# Computational Optimization of a Minibinder against an IDEAL Domain-Containing Protein

The target was an IDEAL domain-containing protein from Lactobacillales, possibly represented here by a single domain. The binder was a 69-residue minibinder. Structures and binding outcomes alike were computed from modeled complexes of the two proteins; nothing was measured.

Target sequence: MFQPSLEDKKNFISWFVSNQALKRREALWILNYLLNHELLLKQVHFVERVDCTPKGMWFSTDKAPDESFYFYKSGARFNNPEQAFHDIRLNWKEECYIEMEFEDAYLTMVKFGILEKNPFYEEESSSNEEVHQALTEIQLSVLKQEILTQIDQALEKGNQELFIKLTEQLKELEK

Starting binder sequence: SFEDLSEDERIQLEEAFQFLLNMAEWGKEAKAKGNGEEFKEMFQFFKSAMAADNEIMKELFELVLELFQ

The two are predicted to dock like this:
């Protein structure tokens, strides 16, 4: 199973804090801290359904400030970013899971290469494997089209570095 | 004792110290731009989270506060 690189995690978080409007500034401060602390960031896994994990944080751009961040630990939910950050920093060797809610989050996180399968969430997918595979194929097709569009734009602007990066991303998707 | 820290503990302390130096620079910039209250709130967030039961960290945060003033 492939694991996202530390650089890909940094690229996503940097993009997120620059392009999405978190309504709770403490959540923004935590994300910026992670960008600069590789020991913590190595243990961070971006997943769906963080509420099913042993320890993780949920970030949202769509909710009111008081409802836009939660910390999950051992089946309990806390609305306290300071408590979350203290736990995560103190227990830096423990894995920490993050779920992000924002417009087009799934496709965006797949594009950045950082979305992982949640090992603690086994939905009814085993009984619906064919449906999930079909949805995955559709989502990959949409992502491929988006990458192809961006490749065309990079060529029009003469951005050779971006063109090479996008072409490599497309090759990874076609494996 | 500082002399008995594991390598991992020493790395964490060094990262925390570097973060605090960066915070002092942010404080100088915030003060120059008139955003000192935002910096103070951020400082208290990190102090409460990082120094609640760590005397070394408490001392480091107090040093940063002196540099900010």
């Amino acid at each position: 199973m492939f694991q996202p690189s530390l650089e890909d995690k940094k690229n996503f978080i940097s993009w997120f804090v620059s392009n999405q409007a978190l309504k709770r500034r403490e959540a923004l401060w935590i994300l910026n801290y992670l960008l600069n602390h590789e020991l913590l960031l190595k243990q961070v896994h971006f997943v769906e359904r963080v509420d099913c994990t042993p320890k993780g944080m949920w970030f949202s751009t769509d909710k009111a400030p008081d409802e836009s961040f939660y910390f999950y630990k051992s089946g309990a939910r806390f609305n306290n970013p300071e408590q979350a950050f203290h736990d995560i920093r103190l227990n830096w060797k423990e894995e920490c899971y993050i779920e992000m809610e924002f417009e087009d989050a799934y496709l965006t996180m797949v594009k950045f290469g950082i979305l992982e399968k949640n090992p603690f969430y086994e939905e009814e997918s085993s009984s619906n494997e064919e449906v999930h595979q079909a949805l995955t194929e559709i989502q990959l097709s949409v992502l491929k089209q988006e990458i192809l569009t961006q490749i065309d734009q990079a060529l029009e602007k003469g951005n050779q570095e971006l063109f090479i990066k996008l072409t490599e991303q497309l090759k990874e998707l076609e494996k | 004792s500082f002399e008995d820290l594991s390598e991992d503990e020493r790395i964490q302390l060094e990262e925390a110290f570097q973060f605090l130096l960066n915070m002092a620079e942010w404080g100088k910039e915030a003060k120059a731009k008139g955003n000192g209250e935002e910096f103070k709130e951020m400082f208290q967030f990190f102090k409460s989270a990082m120094a609640a039961d760590n005397e070394i960290m408490k001392e480091l945060f107090e040093l940063v506060l002196e540099l900010f003033q």

The site on the target was largely helical. W29, I30, Y33 and F85 offered nonpolar and aromatic surface, R25 and R89 were positively charged, E26, E38 and E82 were negatively charged, and H37 and W92 lay in loops. The binder faced it with two helices. In helix 1, D8, Q12, E15 and F19 made contact; in helix 2, E41, M42, F45, F46, A49 and M50 did so. Each trial below was compared with the template, the best design up to that point.

## 1. Trial 1: D8->W + A49->H

Binder D8, in helix 1, packed against target W92 and formed a salt bridge with K93. A49, in helix 2, lay against F85, and its backbone hydrogen-bonded to H86. The double substitution was predicted to impair binding, and the template was retained. Neither new side chain could be placed reliably. Tryptophan cannot replace the charge pairing with K93, which may have contributed, but the two effects were not separated.

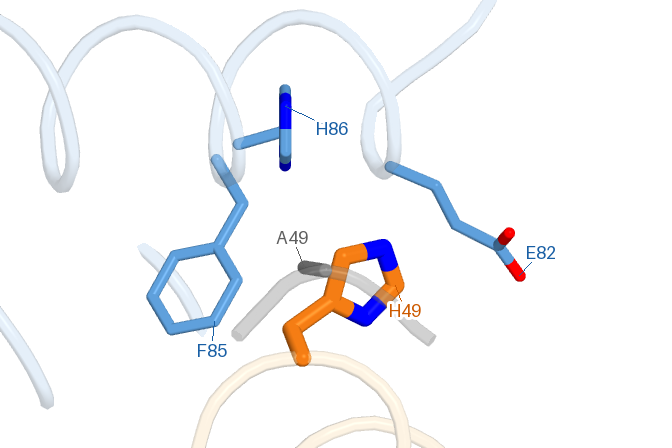
Close-up of A49->H with target residues E82, F85 and H86; the old side chain is gray, the new one orange and the target blue. Throughout, dashed lines are the polar contacts of just the one model drawn; a bond that most other predictions lack is treated as absent in the text.

## 2. Trial 2: Q12->M + D53->L

Q12, in helix 1, hydrogen-bonded to target W92 and packed against it. D53, in a loop of the binder, only grazed H86. The pair ranked worse than the template in the calculation and was not carried forward. The model gave no dependable position for either new residue, so the contacts do not explain the loss.

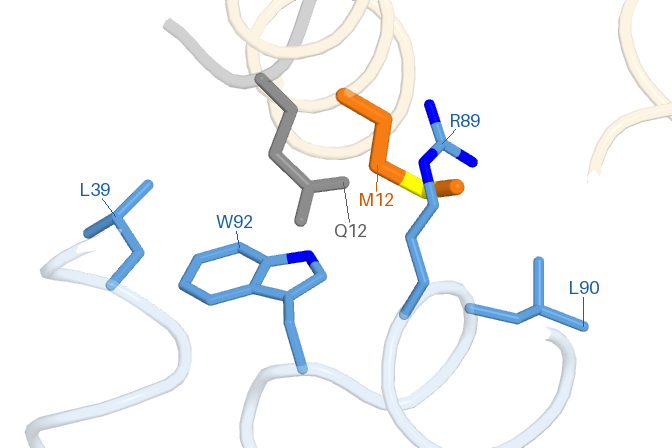
Close-up of Q12->M with target residues L39, R89, L90 and W92.

## 3. Trial 3: M50->Q

M50, in helix 2, packed against target Y33, F85 and R89. This single substitution was disfavored by the calculation, and the template stood. The new side chain had no trustworthy placement. Glutamine's polar amide was probably a poorer partner than methionine for the aromatic rings of Y33 and F85.

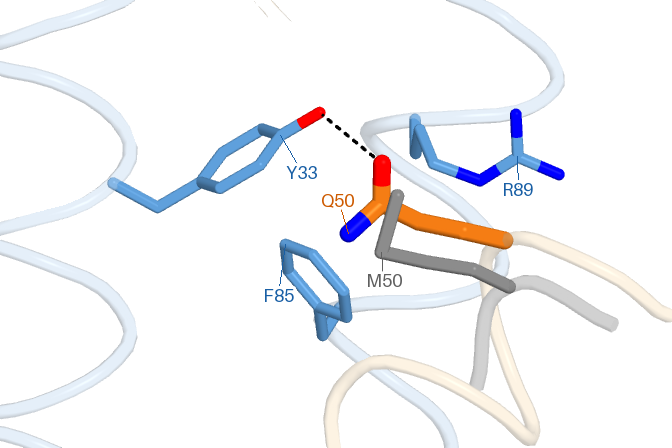
Close-up of M50->Q with target residues Y33, F85 and R89.

## 4. Trial 4: A49->G + M50->F

The template residues were again A49, against target F85 with a backbone hydrogen bond to H86, and M50, against Y33, F85 and R89. Together the substitutions were predicted to be neutral, and the template was kept. F50 packed against the same target residues as M50, while the backbone of G49 hydrogen-bonded to H86 and R89. Binder D53 also gained a salt bridge with R89. Phenylalanine, nonpolar like methionine, presumably suited the same surface.

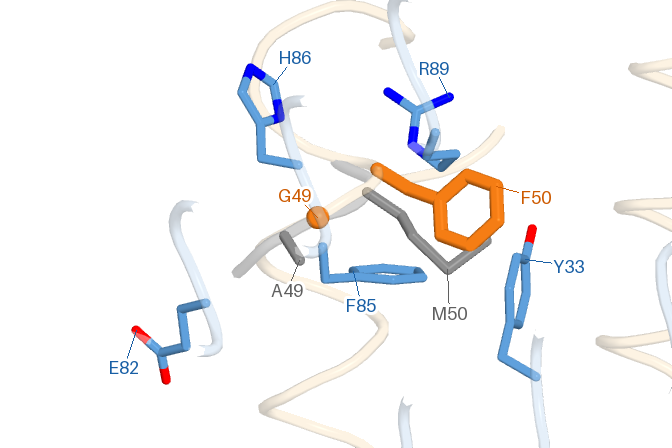
Close-up of M50->F and A49->G with target residues Y33, E82, F85, H86 and R89.

## 5. Trial 5: A16->D

A16, in helix 1, made only marginal contact with target R89. The substitution was predicted to improve binding by a large margin, and it became the new template. D16 formed a salt bridge with R89 and hydrogen bonds to Y33 and H37. Elsewhere, D8 now packed against L39, and E15 hydrogen-bonded to the backbone of target E38, although their like charges sat close together. The backbone hydrogen bond from A49 to H86 was lost. The likeliest reason for the gain is the new negative charge facing R89.

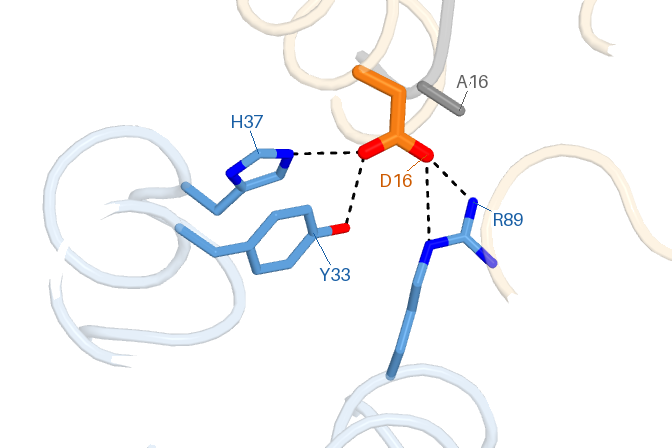
Close-up of A16->D with target residues Y33, H37 and R89.

## 6. Trial 6: E15->Q + N22->Y

In helix 1, E15 packed against target H37 and hydrogen-bonded to the backbone of E38, whose like charge was nearby. N22, farther along the helix, hydrogen-bonded to N36. The pair ranked better in the calculation and was carried forward. Q15 kept both of its predecessor's favorable contacts without the negative charge, whereas Y22 found no stable partner; F19 additionally packed against N32. Relief of repulsion at E38 may explain the improvement, though the substitutions were not tested apart.

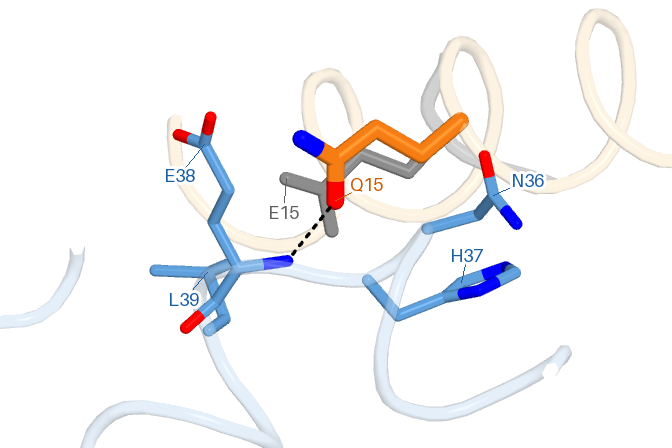
Close-up of E15->Q with target residues N36, H37, E38 and L39.

## 7. Trial 7: D16->Q + F45->M

D16 paired with target R89 and hydrogen-bonded to Y33 and H37. F45, in helix 2, packed against E26, W29, I30, P81, E82 and F85. The combination was predicted to be strongly deleterious, leaving the template unchanged. Neither replacement was placed with confidence. Loss of the charge at 16, of the aromatic ring at 45, or of both could be responsible.

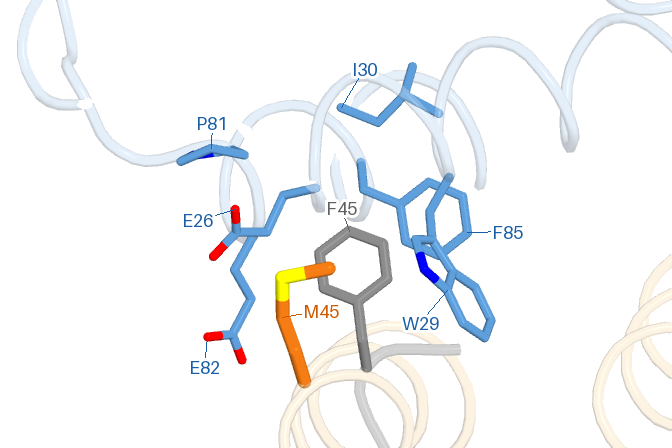
Close-up of F45->M with target residues E26, W29, I30, P81, E82 and F85.

## 8. Trial 8: D16->Y + A49->D

D16 still held target R89, Y33 and H37. A49 now packed against F85 and H86, with its backbone hydrogen-bonded to R89. The pair was predicted to impair binding and was set aside. Y16 packed against R89 and hydrogen-bonded to it, but no longer bonded to Y33 or H37. D49 gained a hydrogen bond to H86 and a salt bridge with R89. Tyrosine's lack of a negative charge probably mattered, although D49 cannot be cleared of blame.

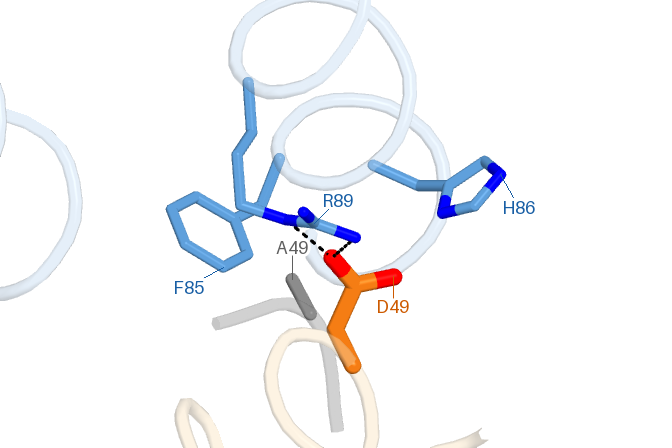
Close-up of A49->D with target residues F85, H86 and R89.

## 9. Trial 9: Y22->L + S48->K

Y22 had no lasting contact with the target. S48, in helix 2, hydrogen-bonded to target E82 and H86. The double substitution was favored by the calculation and became the template. K48 formed a salt bridge with E82, while L22 only brushed N36. Binder W26 gained packing against N32, and binder E41 lost its packing against R25. A positive charge opposite E82 is a plausible source of the benefit, but it was not isolated from the change at 22.

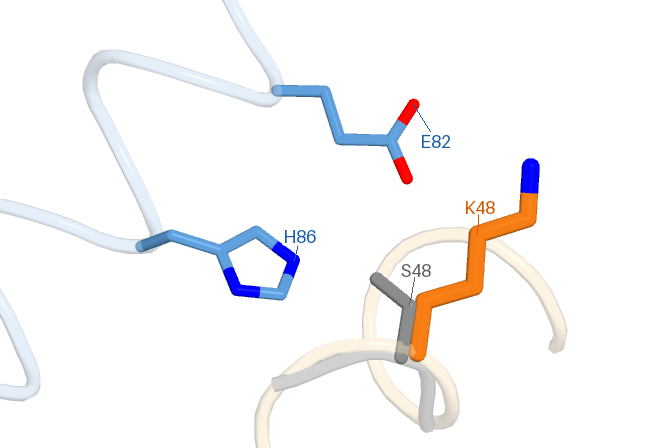
Close-up of S48->K with target residues E82 and H86.

## 10. Trial 10: Q12->F + A49->Y

Q12 packed against target L39 and W92; A49 packed against F85 and H86 and kept its backbone hydrogen bond to R89. The pair ranked about level with the template in the calculation, so the template stayed. F12 packed against L40, R89 and W92. Y49 added a hydrogen bond to E82 and packing against it, yet F45 no longer packed against I30 and P81. These gains and losses may have offset one another.

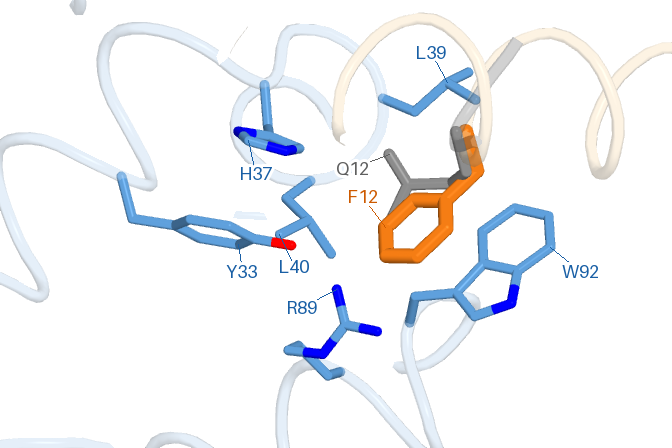
Close-up of Q12->F with target residues Y33, H37, L39, L40, R89 and W92.

## 11. Trial 11: D8->G + F45->Y

D8 packed against target L39 and W92, and F45 against E26, W29, I30, P81, E82 and F85. Binding was predicted to be severely impaired, and the substitutions were dropped. G8 barely reached L39 and W92. Y45 hydrogen-bonded to the backbone of P81 but lost its packing against I30. The added hydroxyl may have fitted this largely nonpolar surface poorly, though the loss of the D8 side chain is an equally open explanation.

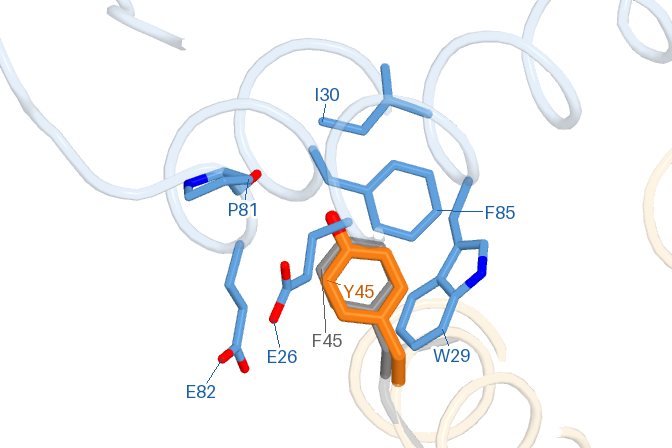
Close-up of F45->Y with target residues E26, W29, I30, P81, E82 and F85.

## 12. Trial 12: F45->S

Here F45, with the same broad packing against the target, was replaced alone. The substitution ranked far worse in the calculation, and the template was retained. S45 had no reliable modeled position. Serine is small and polar, so it probably could not replace the packing of the aromatic ring.

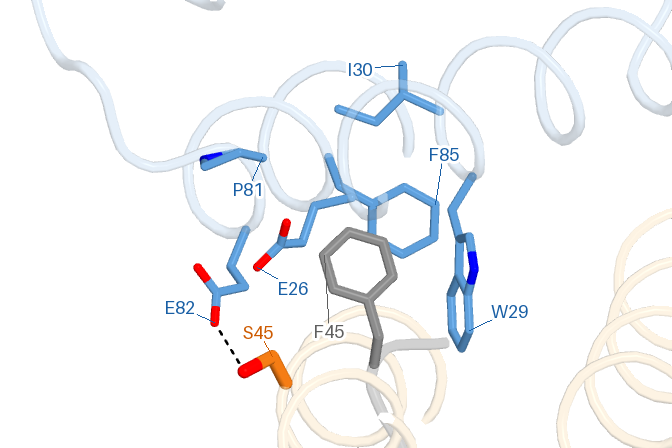
Close-up of F45->S with target residues E26, W29, I30, P81, E82 and F85.

## 13. Trial 13: F19->I + A49->L

F19, in helix 1, packed against target N32, Y33, N36 and H37; A49 held F85, H86 and R89 as before. The pair was predicted to be strongly deleterious and went no further. I19 retained only Y33 and N36, and L49 packed against E82 and F85 but not H86. Loss of the aromatic ring at 19 may have contributed, but the two changes cannot be disentangled.

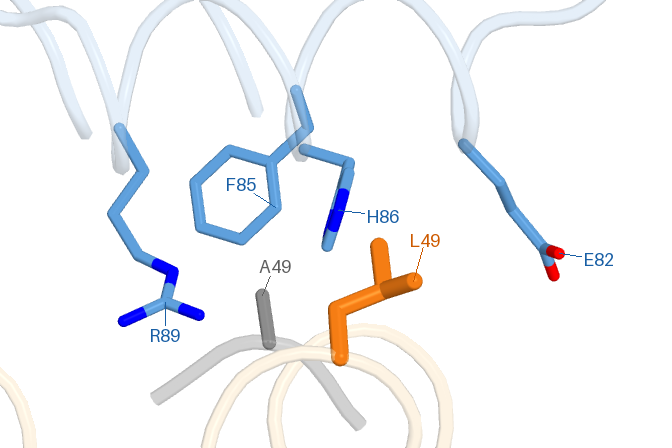
Close-up of A49->L with target residues E82, F85, H86 and R89.

## 14. Trial 14: D8->E + A49->Y

D8 packed against target L39 and W92, and A49 against F85 and H86, with its backbone bonded to R89. The calculation found the pair neutral, and the template was unchanged. E8 kept the contacts of D8, as might be expected from an equally charged side chain. Y49 again reached E82, while F45 again lost I30 and P81.

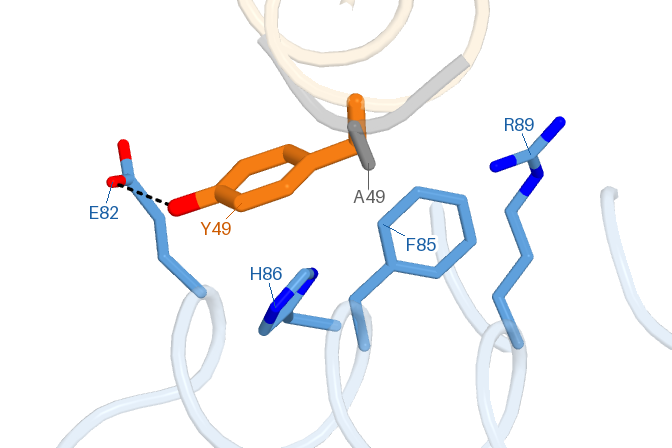
Close-up of A49->Y with target residues E82, F85, H86 and R89.

## 15. Trial 15: Q12->F

Q12, packed against target L39 and W92, was replaced alone. Predicted binding was essentially unchanged, so the template remained. F12 packed against H37, L39, L40, R89 and W92. The contacts do not show why this wider packing brought no predicted benefit.

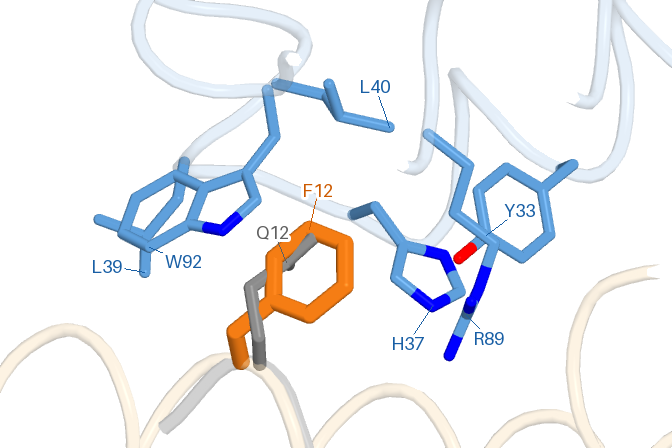
Close-up of Q12->F, tested alone, with target residues Y33, H37, L39, L40, R89 and W92.

## 16. Trial 16: D16->W + F46->W

D16 paired with target R89 and hydrogen-bonded to Y33 and H37. F46, in helix 2, packed against W29, Y33 and F85. The double substitution was strongly disfavored by the calculation, and the template was kept. Neither tryptophan was confidently placed. Losing the negative charge opposite R89 probably contributed; the share due to the larger ring at 46 is unknown.

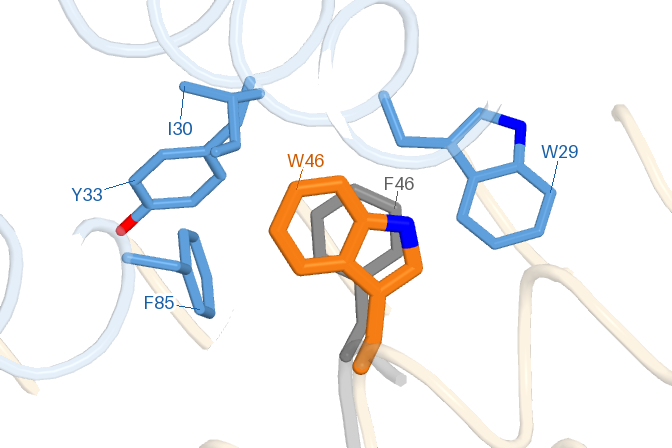
Close-up of F46->W with target residues W29, I30, Y33 and F85.

## 17. Trial 17: Q12->F + D53->S

Q12 packed against target L39 and W92, while D53 had no steady contact. The pair was predicted to be neutral and was not adopted. F12 packed as widely as when tested alone, and its backbone hydrogen-bonded to H37. Q15 gained contacts with H37, E38 and L39, but F19 lost its packing against N32 and H37. S53 remained without a steady partner. The gains and losses may have balanced.

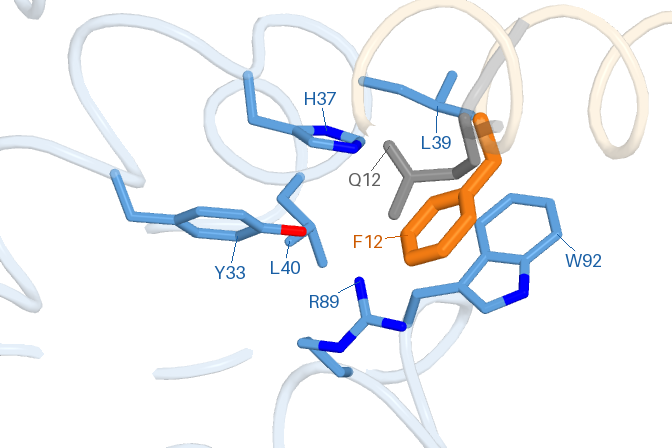
Close-up of Q12->F, tested with D53->S, with target residues Y33, H37, L39, L40, R89 and W92.

## The best design

The best design carried A16->D, E15->Q, N22->L and S48->K relative to the start, and was predicted to bind far better than it.

Final binder sequence: SFEDLSEDERIQLEQDFQFLLLMAEWGKEAKAKGNGEEFKEMFQFFKKAMAADNEIMKELFELVLELFQ

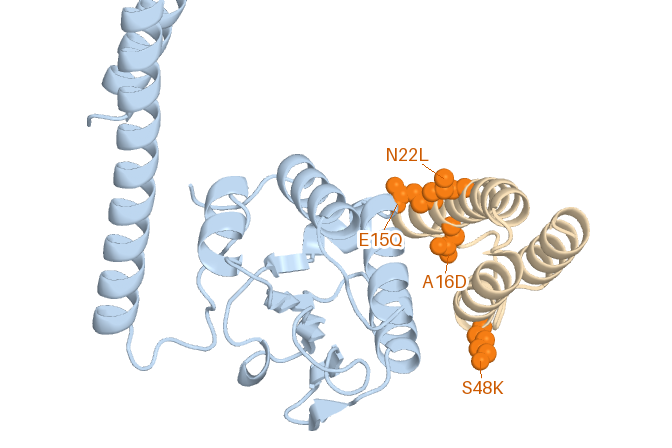
The whole final complex, with the target pale blue, the binder pale orange and the side chains that differ from the start shown as orange spheres.

## What this target wants from a binder

The predictions most clearly favored an acid at binder position 16, facing target R89: introducing it alone brought a large gain, and every later replacement occurred in a losing pair. They also favored phenylalanine at 45, against W29, I30 and F85. Serine there was strongly disfavored on its own, and methionine and tyrosine failed in combinations.

Position 50 suited a nonpolar side chain; glutamine alone was disfavored. Less certainly, because the evidence came from pairs, the predictions favored an uncharged polar residue at 15, near target E38, a positive charge at 48, opposite E82, and aromatic rings at 19 and 46.

Position 12 tolerated phenylalanine without gain. Position 8 accepted glutamate in place of aspartate, while tryptophan and glycine appeared only in losing pairs. Position 49 tolerated glycine or tyrosine in neutral pairs, but its other replacements remained unresolved. What to avoid, on these predictions, is a small or polar residue at 45, loss of the acid at 16, and an acid at 15 beside target E38. Wider packing alone did not ensure better predicted binding.